Researcher: The target is PurQ, a bacterial subunit of phosphoribosylformylglycinamidine synthase, with this sequence: MKAGVIVYPGSNCDRDAFYALKLAGFKPYFVSTKDNLDNFELVILPGGFSYGDYLRPGAVSARESSNVKKFAENGGFVLGICNGFQILVEMGLLPGGLLQNKNGKFICETVELEVVNNETPFTLMYKKGEVIKLPIAHGFGRYVIDKQPNVVFKYKEDVNGSEQNIAGIINGNILGMMPHPERAVEKILGSDDGIKLFKSLYEYIRGGKK

The starting design is a 76-residue minibinder: SRSERYYRQLMEAHRKLERKFPGDPVLARLKKNLEAVRGKSVDQQRRAFYQAVWEAMASNPALAMEMEGAAGEINR

A model of the two together, with the target as the first chain:
């Protein structure tokens, strides 16, 4: 099963996403915003952008990602992580907005999340209400609601001012989240609570190809 | 080996950063984390370095900028 990792200028988590996909059993490929995506089961929009995207996070990358929008609209699975979530919102594939953190500070820490919906393709291996530990690193992670989304993850604490403590949302085949599951796939540098997200999707797609 | 060569590049960058930002807590943790992943893959070592970049973005943005410059020179 092939999975694409979009390479955006300035991204530094694309290799983490590639590795997480490999651990979960996908065949990962680095792809560009201009590549044909028809042969992929999953496309990841990675995060980890540095200082360069401060005025309207994801707006430029969203304009350059028309292949991703087409792929998603054709029923392809899409995961947007951190800046990738911002891109999905800017493309109109996910509802709401992502604004500057409450108090204007960049936040870097490991946080606890609740898995509030374990009945999605990305969350089948989690228990409902399971508390997981994932790293966050962002300056524009404050989620604001324009219409009630399908919530998948909530922060246990108010970490950035996100409405309803929303950390991750789903729209059909499209998941967006601010925490970094791709950086929590092995215990050596922290949590491995993120690996089940990638394995859940792998098993969902494999089981659905009957 | 490629992994050991990459480790040495990261540790050299760390030494240069320590001279510019002596006693910085992010750099102290970076040293420990890099030593813990010596002999591991290039990707695991890179992950440790970029985790420190993000910690510096929160505590010392000038350090974060210098660290990203160093990563670019190593041809990540």
């Amino acid at each position: 099963m092939k999975a694409g990792v979009i390479v955006y200028p300035g991204s530094n988590c694309d290799r983490d996403a590639f590795y997480a996909l490999k651990l979960a059993g996908f065949k990962p490929y680095f792809v560009s915003t201009k590549d044909n995506l028809d042969n992929f089961e999953l496309v990841i929009l990675p995060g980890g952008f540095s200082y360069g995207d401060y005025l309207r996070p994801g707006a430029v990358s969203a304009r350059e990602s028309s292949n991703v929008k087409k792929f998603a609209e054709n029923g392809g699975f899409v995961l947007g992580i951190c800046n990738g979530f911002q891109i999905l919102v800017e493309m109109g594939l996910l509802p709401g907005g992502l604004l500057q953190n409450k108090n204007g500070k960049f936040i870097c820490e490991t946080v606890e999340l609740e898995v509030v919906n374990n009945e999605t393709p990305f969350t089948l291996m989690y228990k409902k209400g399971e508390v997981i530990k994932l790293p966050i690193a962002h300056g524009f992670g404050r989620y604001v609601i324009d219409k009630q989304p399908n919530v998948v993850f909530k922060y246990k604490e108010d970490v950035n001012g996100s409405e309803q403590n929303i950390a991750g949302i789903i729209n059909g085949n499209i998941l967006g989240m601010m925490p970094h599951p791709e950086r929590a796939v092995e215990k050596i540098l922290g949590s491995d609570d993120g690996i089940k997200l990638f394995k859940s999707l792998y098993e969902y797609i494999r089981g659905g190809k009957k | 080996s490629r992994s050991e060569r990459y480790y040495r590049q990261l540790m050299e960058a760390h030494r240069k950063l320590e001279r510019k930002f002596p006693g910085d807590p992010v750099l102290a943790r970076l040293k420990k984390n890099l030593e813990a992943v010596r002999g591991k893959s290039v990707d695991q070592q890179r992950r440790a370095f970029y985790q420190a970049v993000w910690e510096a973005m929160a505590s010392n943005p000038a350090l974060a900028m210098e660290m990203e410059g160093a990563a670019g020179e190593i041809n990540r």

How does it sit on the target?

Modeller: All structures and binding effects here are predicted by computer, with none measured in a laboratory. The binder's third helix makes most of the contacts. Its Arg46 and Arg47 form salt bridges with target Asp16, and its Gln44 and Arg47 reach target Glu186. Further along, binder Trp54 rests against target Cys13, Cys108, Ala137, His180 and Arg183. Val37 in the binder's second helix and Lys40 in the following loop meet target Leu189 and Ile188, while the fourth helix lies by target Ser50 and Tyr51.

Researcher: What does Arg47Lys do in the third helix?

Modeller: The modelled interaction gets weaker. Arg47 pairs with target Asp16 and Glu186 and lies against Tyr19, Arg183 and Leu189, whereas the lysine design has no reliable placement. Lysine keeps the charge, so arginine's reach and broad, flat tip probably matter.

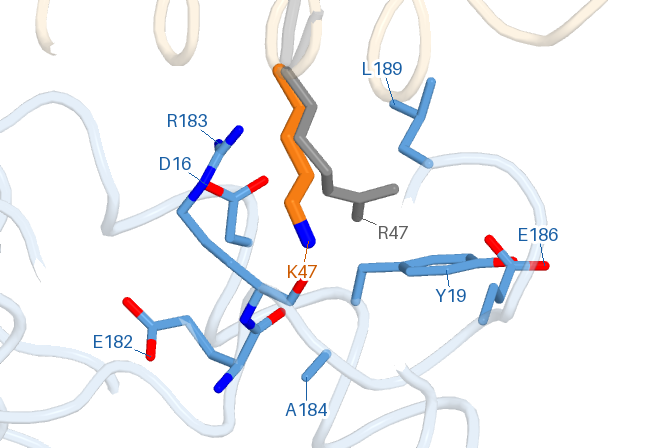
Arg47Lys overlaid on the parent's pose near target Asp16, Arg183 and Glu186, with the old side chain gray, the new one orange and target residues blue. Each close-up shows one of several predicted models, with close polar atoms joined by dashes; a bond that most other predictions lack is treated as absent in the text.

Researcher: What about Arg46Tyr with Tyr50His, in the same helix?

Modeller: That pair is expected to reduce affinity. In the parent sequence, Arg46 bridges to target Asp16 and hydrogen-bonds to the backbone of Asn12, which binder Tyr50 also touches. The new design's position is uncertain, so I can neither describe its contacts nor separate the substitutions.

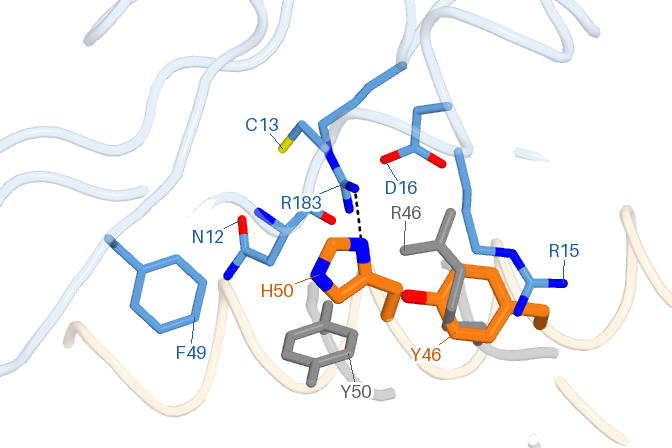
Arg46Tyr and Tyr50His beside target Asn12, Arg15 and Asp16.

Researcher: And Ala36Glu in the second helix, together with Tyr50Trp?

Modeller: The modelled interaction gets much stronger, and this becomes the parent sequence. Ala36 only grazes target Ile188, while Glu36 rests on Leu189. Trp50 meets target Asn12 as tyrosine does, but with a larger ring. Added contact surface may explain the gain, though either substitution could be responsible.

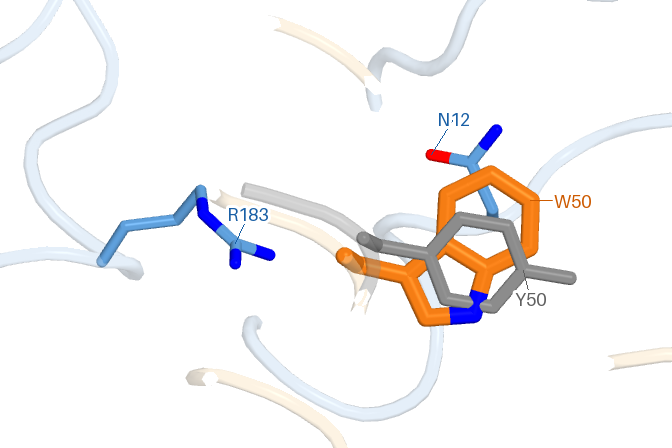
Tyr50Trp with target Asn12 and Arg183.

Researcher: How does Arg46Pro fare with Glu68Asp in the fourth helix?

Modeller: Predicted affinity falls sharply. In the parent, Arg46 holds target Asn12 and Asp16, and Glu68 leans on target Tyr51, but this design finds no dependable binding position. Proline lacks the backbone hydrogen a helix needs and might distort it, although the shorter Asp68 could also contribute.

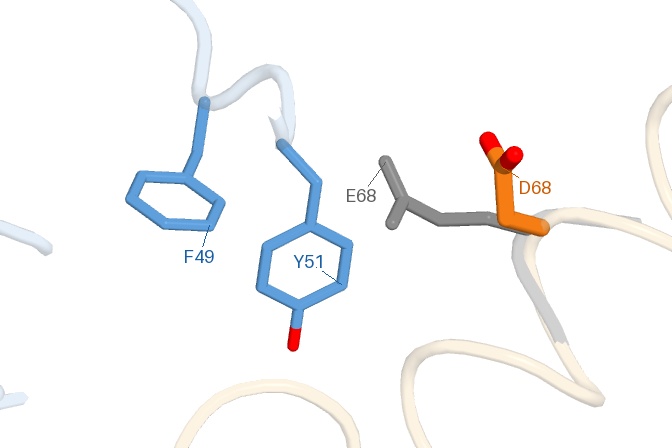
Glu68Asp overlaid on the parent's pose near target Phe49 and Tyr51.

Researcher: What happens with Gln51Trp in the third helix and Glu68Gln?

Modeller: Together they are expected to enhance affinity, and both are carried forward. In the parent, binder Gln51 just brushes target Cys108 and Arg183, whereas Trp51 lies across the strand residues Cys108, Glu109 and Pro135. Position 68 trades contact with target Tyr51 for a hydrogen bond to target Ser50. Both changes could help, apparently outweighing the loss of Arg47's salt bridge to Glu186.

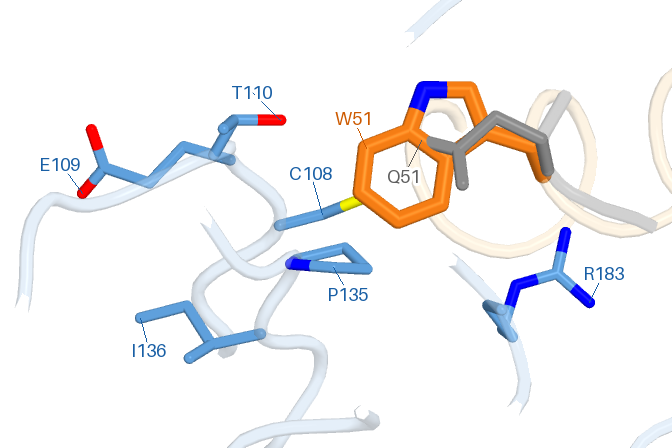
Gln51Trp beside target Cys108, Glu109 and Pro135.

Researcher: What about Arg47His with Glu55Lys, both in the third helix?

Modeller: The modelled interaction gets much weaker. His47 hydrogen-bonds to target Arg183 but gives up the salt bridge with Asp16. Lys55 keeps the contact with target Cys108 and adds a hydrogen bond to its backbone. Meanwhile, the binder's second helix loses touch with target Leu189. The new hydrogen bonds seem not to repay these losses.

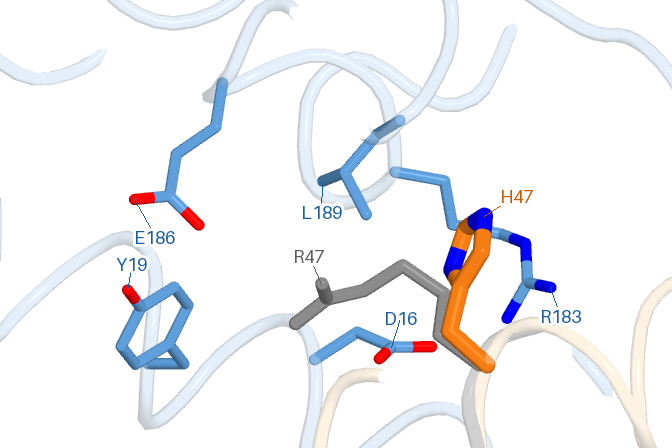
Arg47His among target Asp16, Tyr19, Arg183 and Leu189.

Researcher: And Trp50Phe combined with Trp51Gln?

Modeller: This is expected to reduce affinity greatly. Phe50 still meets target Asn12, but Gln51 leaves the Cys108, Glu109 and Pro135 surface uncovered. Binder Arg47 regains target Glu186 while losing Arg183. This suggests that large rings suit this face, without showing how much each tryptophan contributes.

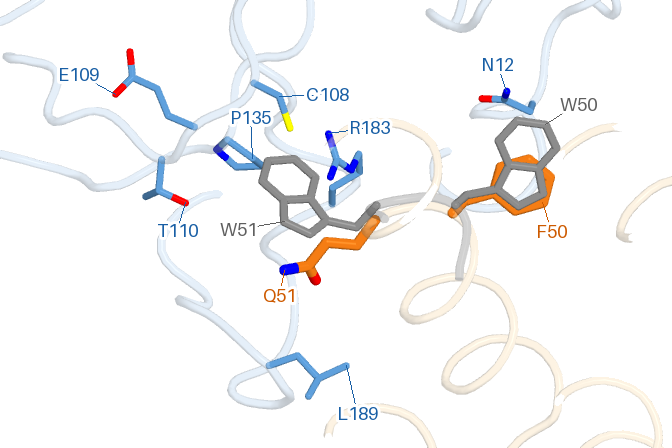
Trp50Phe and Trp51Gln near target Asn12, Cys108, Glu109 and Pro135.

Researcher: What does Gln44Leu do, early in the third helix?

Modeller: The modelled interaction gets stronger, so Leu44 joins the parent sequence. Gln44 hydrogen-bonds to target Glu186 and touches Ile188. Leucine gives up that bond and nestles against both Ile188 and Leu189. Binder Val37 and Lys40 also gain contact with Ile188, although Glu36 slips off Leu189. I infer that covering this greasy loop is worth more than the hydrogen bond.

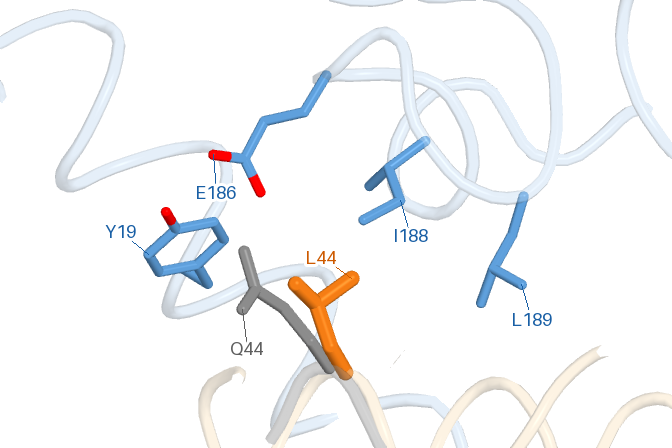
Gln44Leu beside target Glu186, Ile188 and Leu189.

Researcher: What about Lys40Met, in the loop before that helix?

Modeller: Predicted affinity is essentially unchanged, and the parent keeps Lys40. Either side chain rests on target Ile188, and binder Glu36 picks up a contact there too. Lysine's hydrocarbon stem probably already supplies what methionine offers.

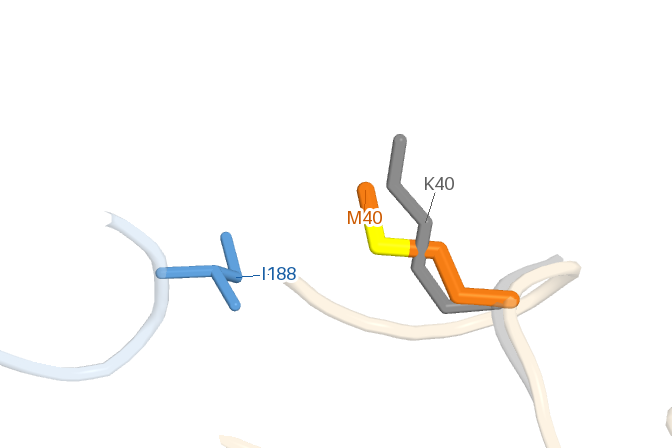
Lys40Met next to target Ile188.

Researcher: How do Ala48Leu and Ala58Leu fare together in the third helix?

Modeller: They make the modelled interaction far weaker. Ala48 sits against target Leu189 and Ala58 against target Phe106, and with the leucines no convincing arrangement emerges. One or both sites may be too tight for a bigger side chain, even a hydrophobic one.

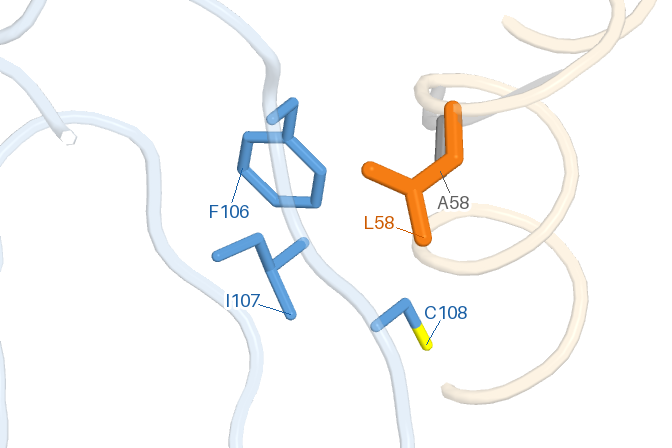
Ala58Leu overlaid on the parent's pose near target Phe106, Ile107 and Cys108.

Researcher: And Glu36Asp with Arg46Tyr?

Modeller: A drop in affinity is expected. Glu36 only skims target Ile188 and Leu189, and Asp36 makes no lasting contact. Tyr46 stays against target Arg15 but lacks arginine's hydrogen bond to the Asn12 backbone, and binder Met57 loses target Phe49. The missing hydrogen bond is a plausible cause, though it is not isolated.

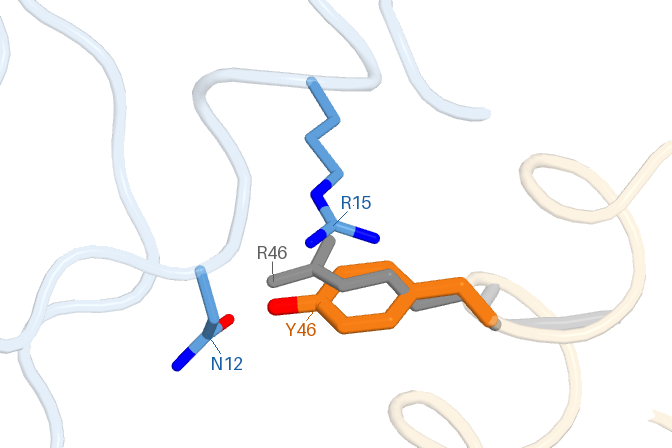
Arg46Tyr with target Asn12 and Arg15.

Researcher: What comes of Glu36Arg with Arg47Phe?

Modeller: The modelled interaction weakens greatly. Arg36 reaches target Ile188, and Phe47 still lies against target Asp16 and Arg183, but a neutral ring cannot form the salt bridge. Binder Asp43 also loses its salt bridge to target Arg15, and Arg46 its bond to Asn12. Filling the space appears insufficient in this polar region.

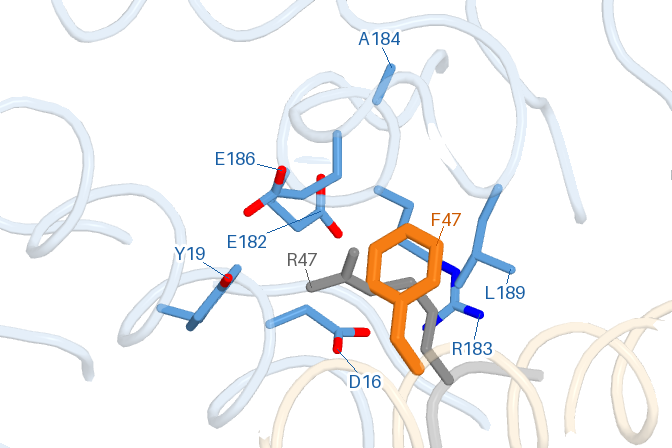
Arg47Phe among target Asp16, Tyr19, Arg183 and Glu186.

Researcher: What about Glu55Val alone?

Modeller: It is expected to reduce affinity substantially. Valine touches target Cys108 as glutamate does, and the only contact lost is between binder Lys40 and target Ile188, so the contacts do not explain such a large effect. Glutamate's charge, length or better fit to a helix may matter.

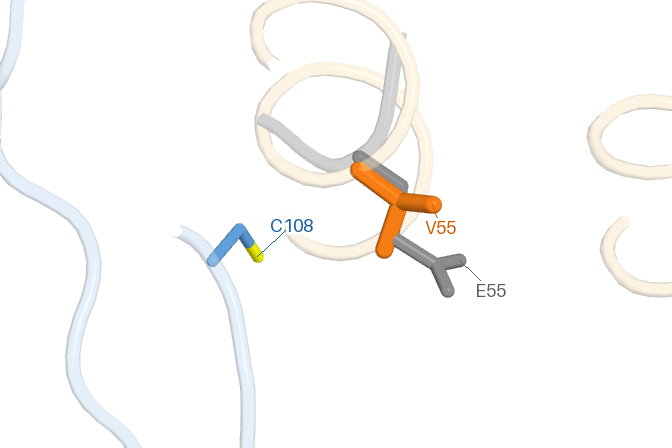
Glu55Val beside target Cys108.

Researcher: And Asn33Ser in the second helix, with Arg47Ile?

Modeller: Here the modelled interaction is much weaker. Asn33 touches target Leu189, but Ser33 has no consistent partner, and binder Val37 loses Leu189 as well. Ile47 reaches that leucine and keeps the backbone hydrogen bond to target Arg183, yet cannot pair with the charge of Asp16. Losses at either site could account for the result.

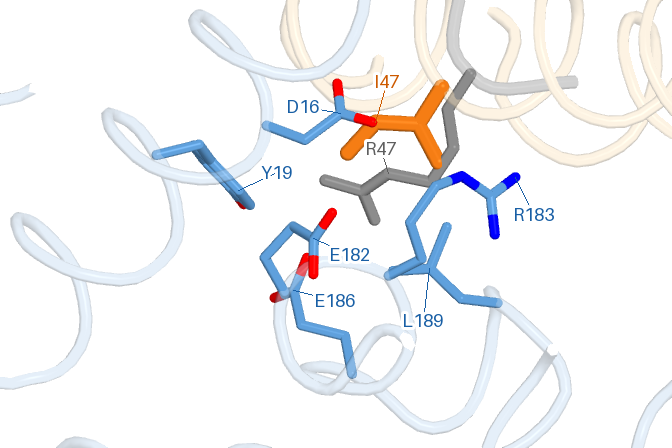
Arg47Ile among target Asp16, Arg183 and Leu189.

Researcher: What does Arg46Glu do alongside Arg47Lys?

Modeller: The combination is expected to reduce affinity. Glu46 turns a like-charge encounter with target Arg15 into a salt bridge, but the bond to Asn12 disappears, as does binder Asp43's own bridge to Arg15. Lys47 makes only glancing contact with target Asp16 and Arg183. The new charge pair seems to replace an existing one while both arginines' bonds are lost.

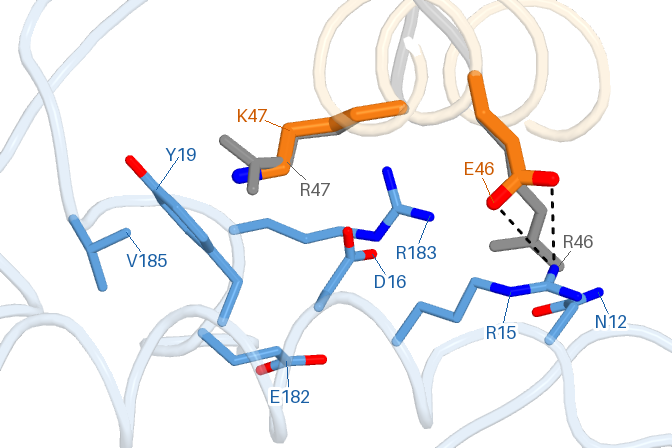
Arg46Glu and Arg47Lys near target Asn12, Arg15, Asp16 and Arg183.

Researcher: What about Asp43Asn with Ala48Glu, in the third helix?

Modeller: The modelled interaction gets far weaker. Neutral Asn43 loses the salt bridge with target Arg15 and only grazes that area. Glu48 still touches target Leu189, but puts a larger, charged group against a hydrophobic residue. Either change could be costly.

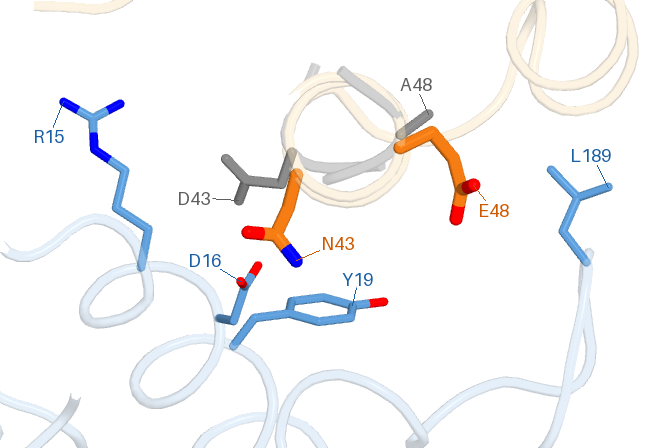
Asp43Asn and Ala48Glu near target Arg15, Asp16, Tyr19 and Leu189.

Researcher: Which design comes out best overall?

Modeller: The one carrying Ala36Glu, Gln44Leu, Tyr50Trp, Gln51Trp and Glu68Gln. Its interface is modelled with confidence, and its predicted binding is much stronger than the starting design's.

Its sequence is: SRSERYYRQLMEAHRKLERKFPGDPVLARLKKNLEEVRGKSVDLQRRAFWWAVWEAMASNPALAMEMQGAAGEINR

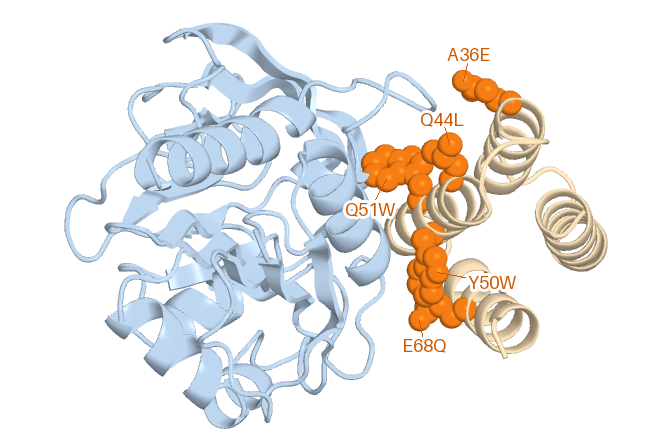
The whole final complex, with the target pale blue, the binder pale orange and side chains that differ from the start as orange spheres.

Researcher: So what does this target want from a binder?

Modeller: The predictions favor a helix that combines a polar patch with broad hydrophobic contact. The polar patch has binder Asp43 pairing with target Arg15, Arg46 bonding to the Asn12 backbone, and Arg47 bridging to Asp16. Every design replacing one of these fares worse, although only Arg47Lys isolates a single position.

Large aromatic side chains are favored further along: binder Trp50 on target Asn12, Trp51 over Cys108, Glu109 and Pro135, and Trp54, never varied, beside Cys13, Phe106 and Ala137. The target's Ile188 and Leu189 suit a hydrophobic residue such as leucine at binder position 44, supported by Asn33, Val37 and either lysine or methionine at 40. Glu36 and Gln68 arrive with the tryptophans and are not firm contacts in the best design, so their own value is uncertain.

The predictions argue against replacing Arg47, even with lysine, and against valine in place of Glu55. On evidence from paired substitutions, they also discourage proline within the third helix, giving up the tryptophans at 50 and 51, and bulkier side chains at Ala48 and Ala58.